Target, a helix-turn-helix domain-containing protein from Leuconostoc: MNRLKELREKQKISLAKLSKILKNKYSQNPSPQTLMRYEKEENQPRTDIFESLADYFDVDPEYLVGWSDIKRKNAQ

Starting design, a minibinder of 88 residues: SIPRLIAELEPLLRAAIRAARERPDDPAAAVERNAFNLALPVVRSIVRRGGESARQELRAVIERLLGSVGPEEAEARSNLERMLAALQ

Predicted complex (target, then binder):
């Protein structure tokens, strides 16, 4: 189970705000509905979108997909 | 741990290759077929953090997977070659 919803809600941002952040900061255009599908694991993001999400939330990609409990190992 | 993460990656990617081979147009298999989208960022993360031992383990996994795909499986081979290039 990925952590996208958990991370987004912890920062108290909406799906619409996250969509706007990806557009403005990473030049990527997933709609809020597309992001909702990623959160529910009804669709899989492309590699570049997934990397942008991990970068934005400042976590390692394996943490975002739920394969690790360590948010960002290099921060140690 | 990095060795455990590498060990779990191999069956995930083997399942993705199988899903692409057996169910290329099945919408129910799309998430499984597309596991390479998530695996490549994870490989890059391991390369940034891991030493030579982690790189060698990843290379062995990727080369085993390459040995299991036929020449007609161009997308799987391309994904694996991109992962192999990320080790360098």
């Amino acid at each position: 189970m990925n952590r996208l919803k958990e991370l987004r809600e912890k920062q108290k941002i909406s799906l619409a705000k996250l969509s706007k952040i990806l557009k403005n900061k990473y030049s990527q255009n997933p709609s809020p509905q597309t992001l909702m599908r990623y959160e529910k694991e009804e669709n899989q993001p492309r590699t570049d979108i997934f990397e942008s999400l991990a970068d934005y939330f400042d976590v390692d990609p394996e943490y975002l997909v739920g394969w690790s409990d360590i948010k960002r190992k290099n921060a140690q | 741990s990095i060795p455990r993460l590498i060990a779990e990656l191999e069956p995930l990617l083997r399942a993705a290759i199988r899903a692409a081979r057996e169910r290329p147009d099945d919408p129910a298999a799309a998430v499984e077929r597309n596991a390479f989208n998530l695996a490549l960022p994870v490989v890059r993360s391991i390369v940034r953090r891991g030493g030579e031992s982690a790189r060698q383990e990843l290379r062995a996994v990727i080369e085993r997977l390459l040995g299991s795909v036929g020449p007609e499986e161009a997308e799987a081979r391309s994904n694996l070659e991109r992962m192999l290039a990320a080790l360098q």

The binder's second helix lies across the site. At one end it meets a polar target loop running from Glu41 to Arg46. In the middle it covers a hydrophobic patch formed by the target's Phe50, Pro61 and Val65, and farther along it forms salt bridges with acidic target residues, including Glu51 and Glu62. The binder's first helix adds Leu5, Leu9 and Leu12, which gather around the target's Trp67.

All structures and outcomes described here are computational predictions, untested by experiment. Each candidate is made from the best design so far and compared with it.

## Candidate 1: Val31 to Ala

The binder's Val31, early in the second helix, rests against Asn43 in the target's polar loop. With alanine in its place, the design is expected to be a much stronger binder.

Ala31 touches the target's Asn43 and Gln44. Contacts also appear elsewhere: binder Asn34 hydrogen-bonds to target Asn43, binder Asn37 meets target Pro45, and binder Glu8 reaches target Trp67. Valine branches at its beta carbon, next to the backbone, and suits a helix less well than alanine, so removing that branch may let this stretch settle against the loop. Ala31 is carried forward.

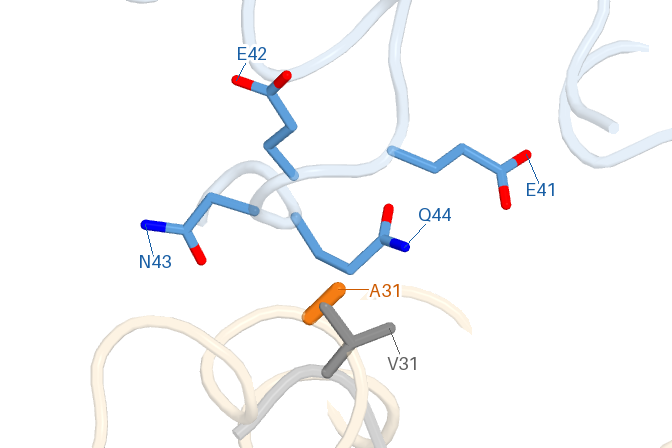
Binder Val31 to Ala beside target Glu41, Glu42, Asn43 and Gln44, with the old side chain gray, the new one orange and target residues blue. Throughout, dashed lines are the polar contacts of just the one model drawn; some don't hold up in repeat predictions, and the text doesn't count them.

## Candidate 2: Leu38 to Arg

Midway along the second helix, the binder's Leu38 sits among the target's Gln44, Pro45, Phe50 and Val65. The predicted effect of arginine here is strongly negative.

No reliable bound arrangement emerges, so there are no new contacts to interpret. A long, charged side chain is probably costly to bury in this largely hydrophobic spot, where it would lose its surrounding water. Leucine stays.

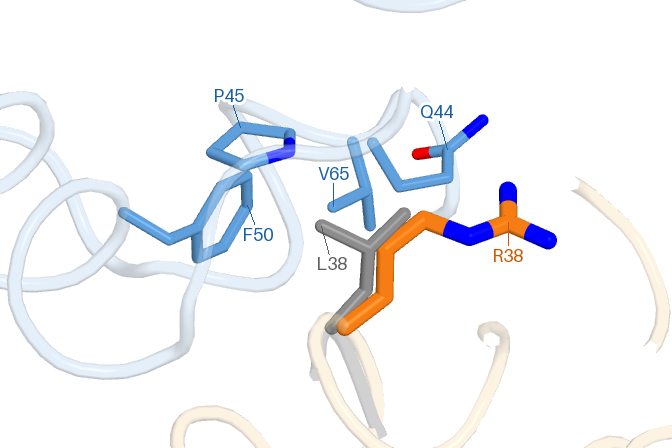
Binder Leu38 to Arg, with target Gln44, Pro45, Phe50 and Val65.

## Candidate 3: Arg48 to Gln

Arg48, late in the binder's second helix, only grazes the target's Gln76. Substituting glutamine leaves predicted binding about the same. Gln48 has no lasting contact with the target, which suggests that the arginine's touch contributes little. The substitution is not kept.

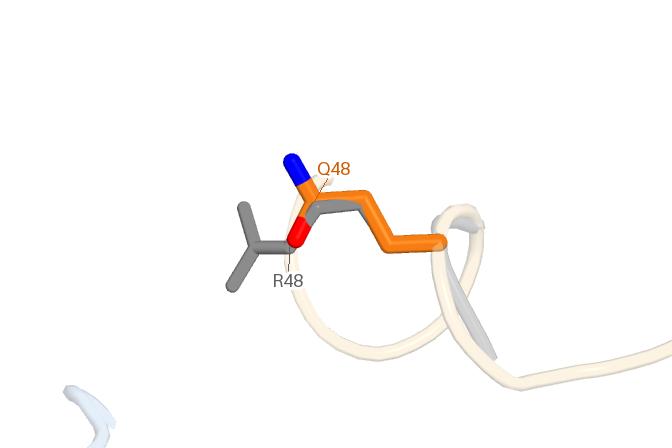
Binder Arg48 to Gln, with no target residue near enough to draw.

## Candidate 4: Arg4 to Gln

In the first helix, the binder's Arg4 brushes the target's Trp67. The predicted effect of glutamine is neutral. Gln4 makes no persistent target contact, and the position seems too peripheral for that to matter. Arg4 remains.

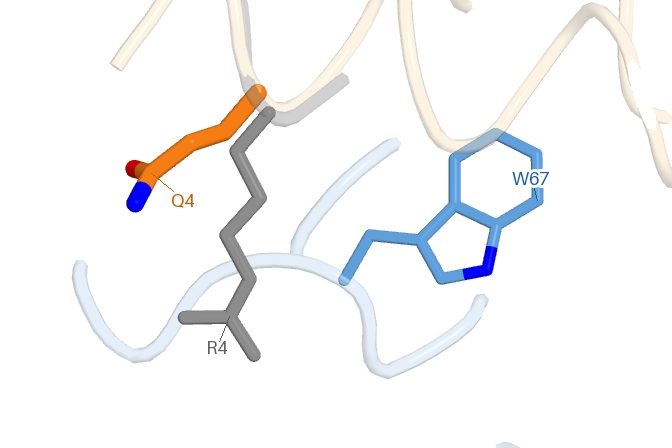
Binder Arg4 to Gln, with target Trp67.

## Candidate 5: Ala35 to Ile

The binder's Ala35, in the second helix, lies just within reach of the target's Gln44. With isoleucine, the design is expected to bind about as well as before.

Ile35 reaches the target's Trp67, while binder Glu8 loses its contact with that ring. One contact may simply be traded for another, so a new interaction need not be a net gain. Alanine is retained.

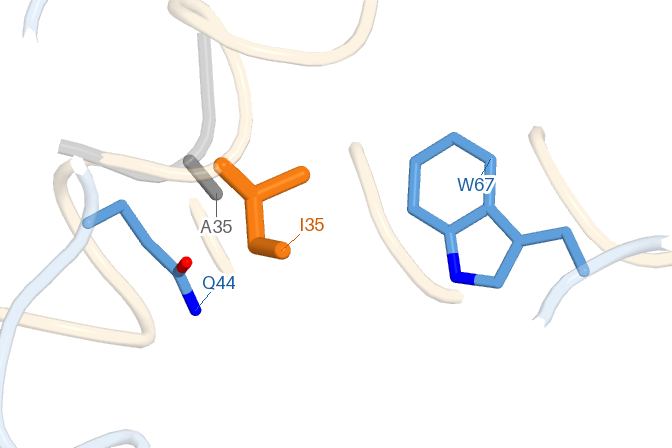
Binder Ala35 to Ile, with target Gln44 and Trp67.

## Candidate 6: Val42 to Lys

Val42, in the binder's second helix, nestles against the target's Pro61, Glu62 and Trp67. The lysine candidate is expected to be a much weaker binder.

The complex can no longer be modelled with confidence. Although the target's Glu62 offers an opposite charge, the space between the proline and tryptophan rings probably calls for a compact, nonpolar side chain. Val42 stays.

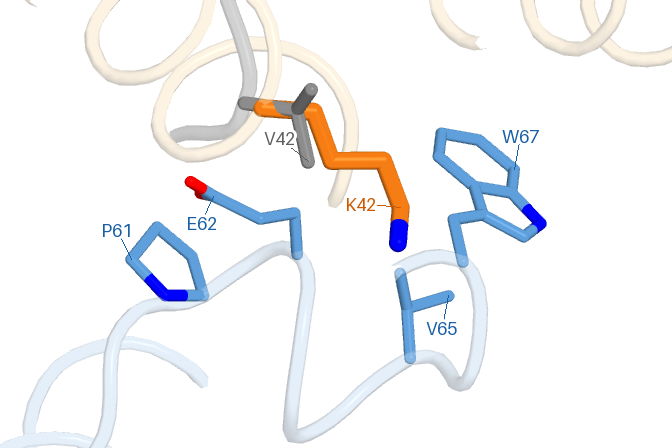
Binder Val42 to Lys, overlaid on the earlier design's pose, with target Pro61, Glu62, Val65 and Trp67.

## Candidate 7: Ala31 to Lys

In the best design so far, Ala31 touches the target's Asn43 and Gln44. Lysine at this position has a negative predicted effect.

Lys31 lies against the target's Glu41 and forms a salt bridge with it. Binder Leu40 gains a contact with target Thr47, and binder Glu8 loses its contact with target Trp67. An exposed salt bridge often yields little because water competes for both charges, and this one may not repay the loss of alanine's close fit to the loop. Ala31 is kept.

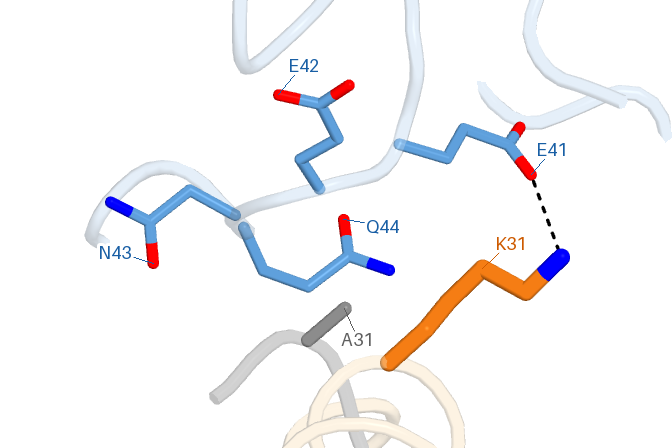
Binder Ala31 to Lys, with target Glu41, Glu42, Asn43 and Gln44.

## Candidate 8: Glu8 to Leu

The binder's Glu8, in the first helix, leans on the target's Trp67. Replacing it with leucine makes no appreciable difference to predicted binding. Leu8 touches the same ring, so extra hydrophobicity here appears to offer little, perhaps because three binder leucines already contact it. The substitution is set aside.

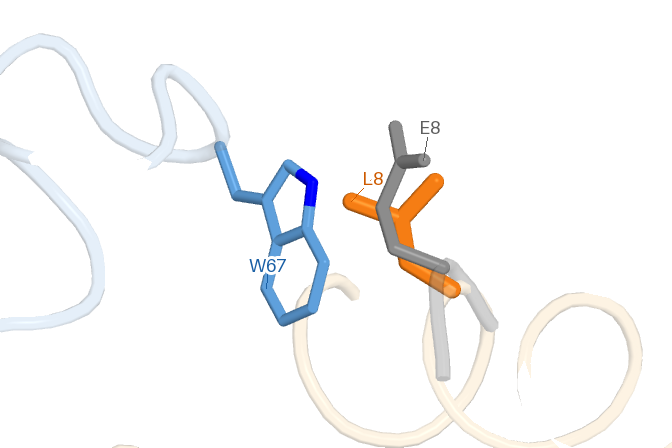
Binder Glu8 to Leu, with target Trp67.

## Candidate 9: Arg48 to Thr

Threonine replaces the binder's Arg48, which has only a glancing contact with target Gln76. The predicted effect is neutral. Thr48 finds no stable partner, and binder Ala31 loses its contact with target Gln44. Neither contact seems to count for much, and the best design so far is unchanged.

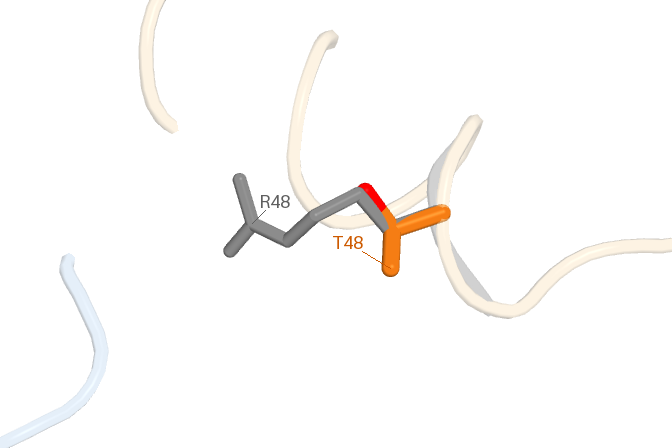
Binder Arg48 to Thr, with no target residue close enough to show.

## Candidate 10: Ser45 to Met

Ser45, in the binder's second helix, hydrogen-bonds to the target's Glu62. Methionine is expected to make the design a much weaker binder.

Met45 still touches Glu62 but cannot replace the hydrogen bond. Binder Val42 also loses contact with target Pro61, although binder Arg49 gains a salt bridge to target Asp60. The likely cost is the missing hydroxyl together with bulk that disturbs neighbouring packing, and this substitution cannot separate the two. Serine stays.

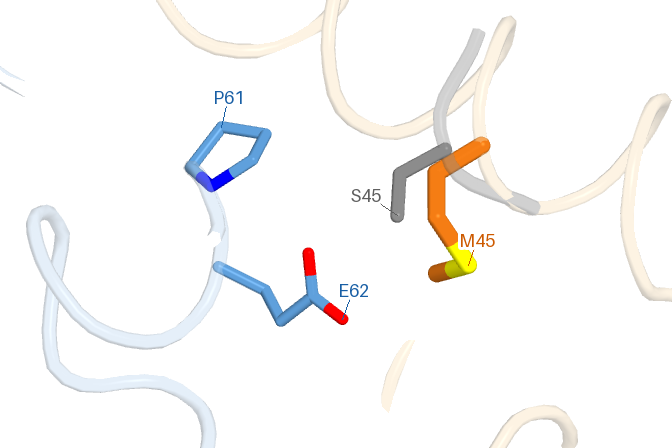
Binder Ser45 to Met, with target Pro61 and Glu62.

## Candidate 11: Arg48 to Tyr

An aromatic ring now takes the place of the binder's Arg48, which skims target Gln76. The candidate is expected to be neither a stronger nor a weaker binder. Tyr48 only just reaches the target's Asn74, and binder Ala31 no longer touches target Gln44. The ring probably buries too little surface to help, and it is not adopted.

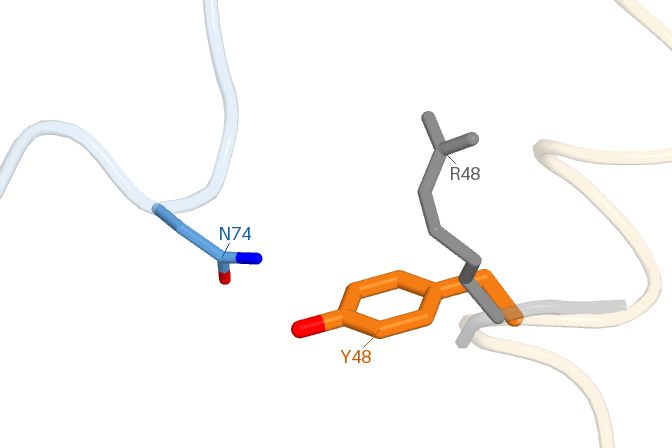
Binder Arg48 to Tyr, with target Asn74.

## Candidate 12: Glu8 to Lys

This substitution reverses the charge of the binder's Glu8, which lies against the target's Trp67. The predicted effect is positive.

Lys8 touches the same tryptophan, so the contacts alone do not explain the gain. Leucine also removes the negative charge, yet is neutral, which points to something lysine adds. Its positive charge might interact with the aromatic ring (a cation–pi interaction) or complement the site's acidic residues at longer range. Lys8 joins Ala31 in the best design so far.

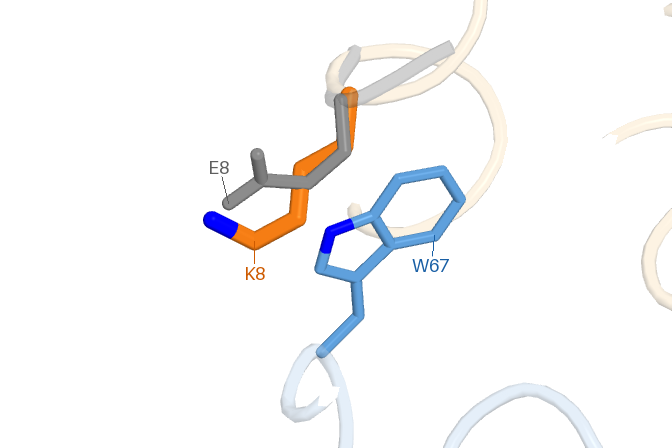
Binder Glu8 to Lys, with target Trp67.

## Candidate 13: Ala31 to Val

With Lys8 present, the binder's Ala31 contacts the target's Glu42 and Asn43. Returning to valine is expected to give a weaker binder.

Val31 keeps both contacts and adds packing and a backbone hydrogen bond with target Gln44. However, binder Asn34 loses its hydrogen bond to target Asn43, and binder Asn37 its packing against target Pro45. Both interactions arrive with alanine in Candidate 1, supporting the idea that valine unsettles its neighbours. Alanine remains.

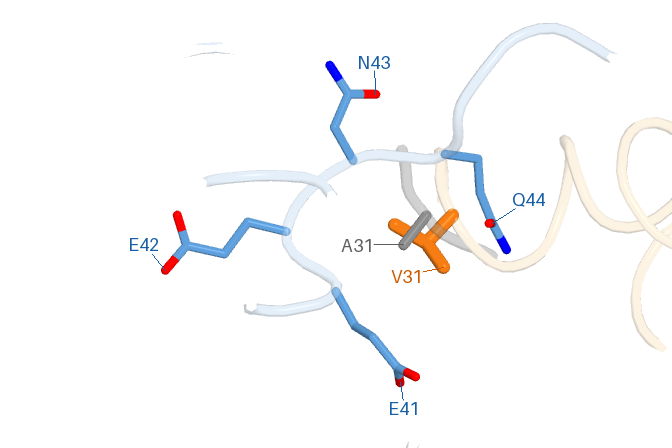
Binder Ala31 to Val, with target Glu41, Glu42, Asn43 and Gln44.

## Candidate 14: Ala31 to Arg

The binder's Ala31, next to target Glu42 and Asn43, now becomes arginine. Here the predicted effect is negative. Arg31 touches the target's Glu41 and Gln44 instead of alanine's partners. As with lysine, a long, positively charged side chain seems to fit this loop poorly despite its glutamates. The substitution is dropped.

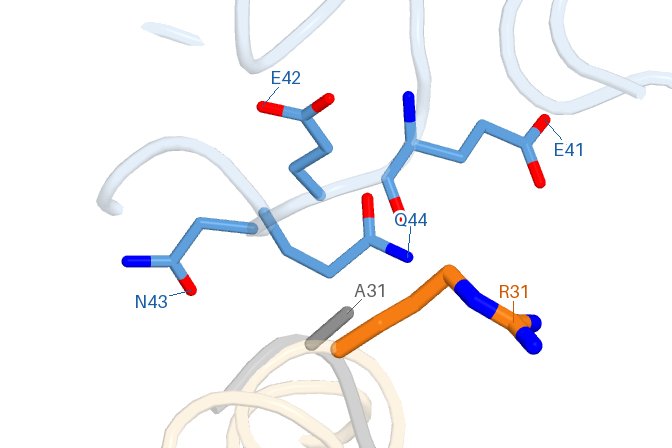
Binder Ala31 to Arg, with target Glu41, Glu42, Asn43 and Gln44.

## Candidate 15: Leu38 to Val

Valine shortens the binder's Leu38, which contacts the target's Gln44, Pro45, Phe50 and Val65. This candidate is expected to be a stronger binder.

Val38 touches the same four residues, so the reason must be inferred. A smaller side chain that stays nonpolar, unlike arginine, may cover the patch with less crowding. Valine is unfavorable at binder position 31 on this same helix, a reminder that local fit can outweigh general helix preferences. Val38 is carried forward with Ala31 and Lys8.

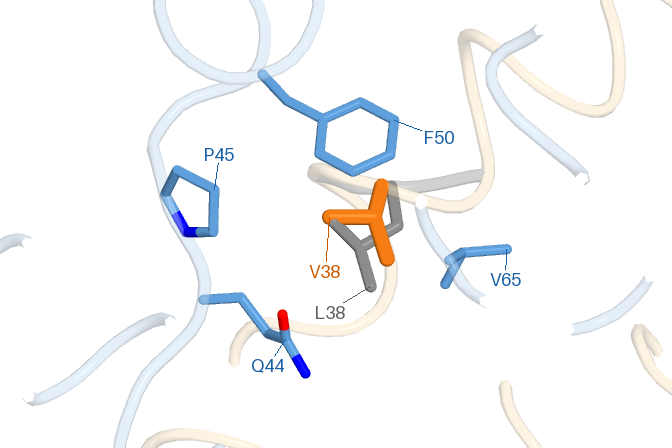
Binder Leu38 to Val, with target Gln44, Pro45, Phe50 and Val65.

## Candidate 16: Arg48 to Tyr

Tyrosine is tried in the updated binder, where Arg48 still makes only faint contact with target Gln76. Predicted binding is essentially unchanged. Tyr48 holds no consistent target contact, as befits a position at the rim of the interface. Arg48 stays.

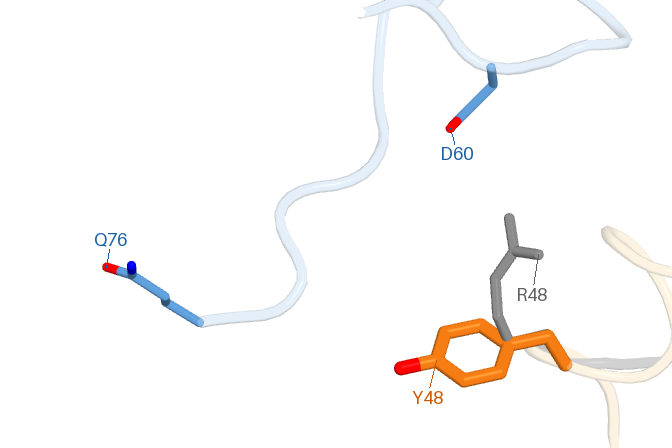
Binder Arg48 to Tyr, with target Asp60 and Gln76.

## Candidate 17: Ala31 to Leu

The binder's Ala31 now rests on the target's Asn43. For leucine, the predicted effect is neutral.

Leu31 keeps that contact and adds the target's Glu41 and Gln44, while binder Val38 loses contact with target Pro45. Size alone therefore cannot explain the results at position 31. Leucine may be tolerated because, like alanine, it is uncharged, favors a helix and has no beta branch. Ala31 is retained.

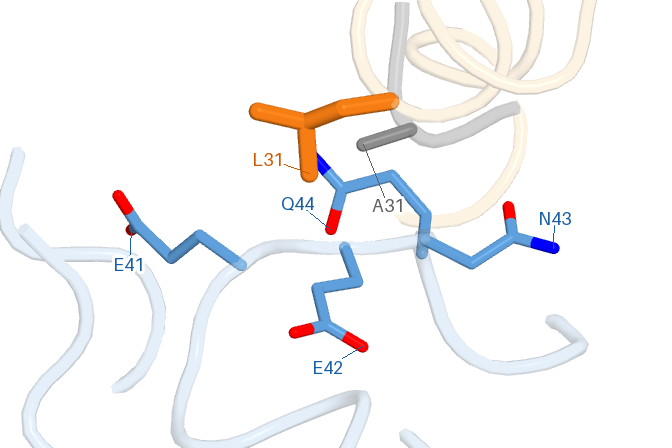
Binder Ala31 to Leu, with target Glu41, Glu42, Asn43 and Gln44.

## Candidate 18: Phe36 to His

Phe36, in the binder's second helix, makes marginal contact with the target's Thr47. The histidine candidate is expected to bind about equally well. His36 touches Thr47 just as lightly, so neither ring is likely to contribute much. Phenylalanine stays.

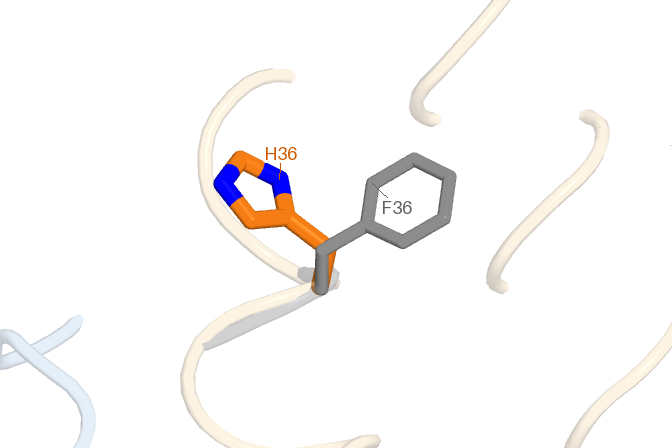
Binder Phe36 to His, with no target residue near enough to draw.

## The final design

The best design overall is Candidate 15: SIPRLIAKLEPLLRAAIRAARERPDDPAAAAERNAFNVALPVVRSIVRRGGESARQELRAVIERLLGSVGPEEAEARSNLERMLAALQ

It combines Val31 to Ala, Glu8 to Lys and Leu38 to Val. It is expected to be a much stronger binder than the starting design, and its interface is modelled with confidence.

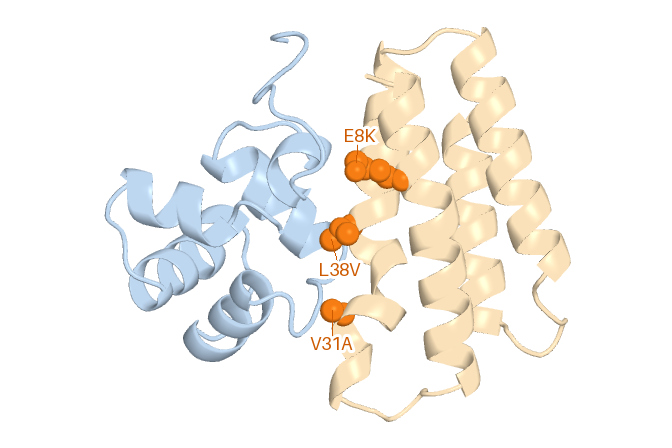
The whole final complex, with the target pale blue, the binder pale orange and the side chains that differ from the start as orange spheres.

## What this target wants from a binder

At the center, the predictions favor compact, nonpolar side chains: binder Val38 against target Phe50 and Val65, and binder Val42 against target Pro61 and Trp67. Next to them they favor the small hydrogen-bond donor Ser45, facing target Glu62. Arginine at binder position 38, lysine at 42 and methionine at 45 carry large predicted penalties.

Beside the target's polar loop, the predictions favor alanine at binder position 31, tolerate leucine, and disfavor valine, lysine and arginine. Beside the target's Trp67, they prefer lysine at binder position 8 to glutamate or leucine.

Other parts of the modelled interface are never varied, so their importance is inferred from structure alone. The binder's Leu5, Leu9 and Leu12 cover target Trp67, and its Pro41 sits against target Thr47, Phe50, Glu51 and Pro61. Its Asn34 and Asn37 hydrogen-bond to the polar loop, while its Arg44 and Arg49 pair with target Glu51 and Glu62, respectively.

The substitutions tried at binder positions 4, 35, 36 and 48 make little predicted difference. Overall, the predictions favor preserving a snug nonpolar center and its flanking hydrogen bonds, and avoiding long or charged side chains that disturb them, even when those side chains bring a new contact.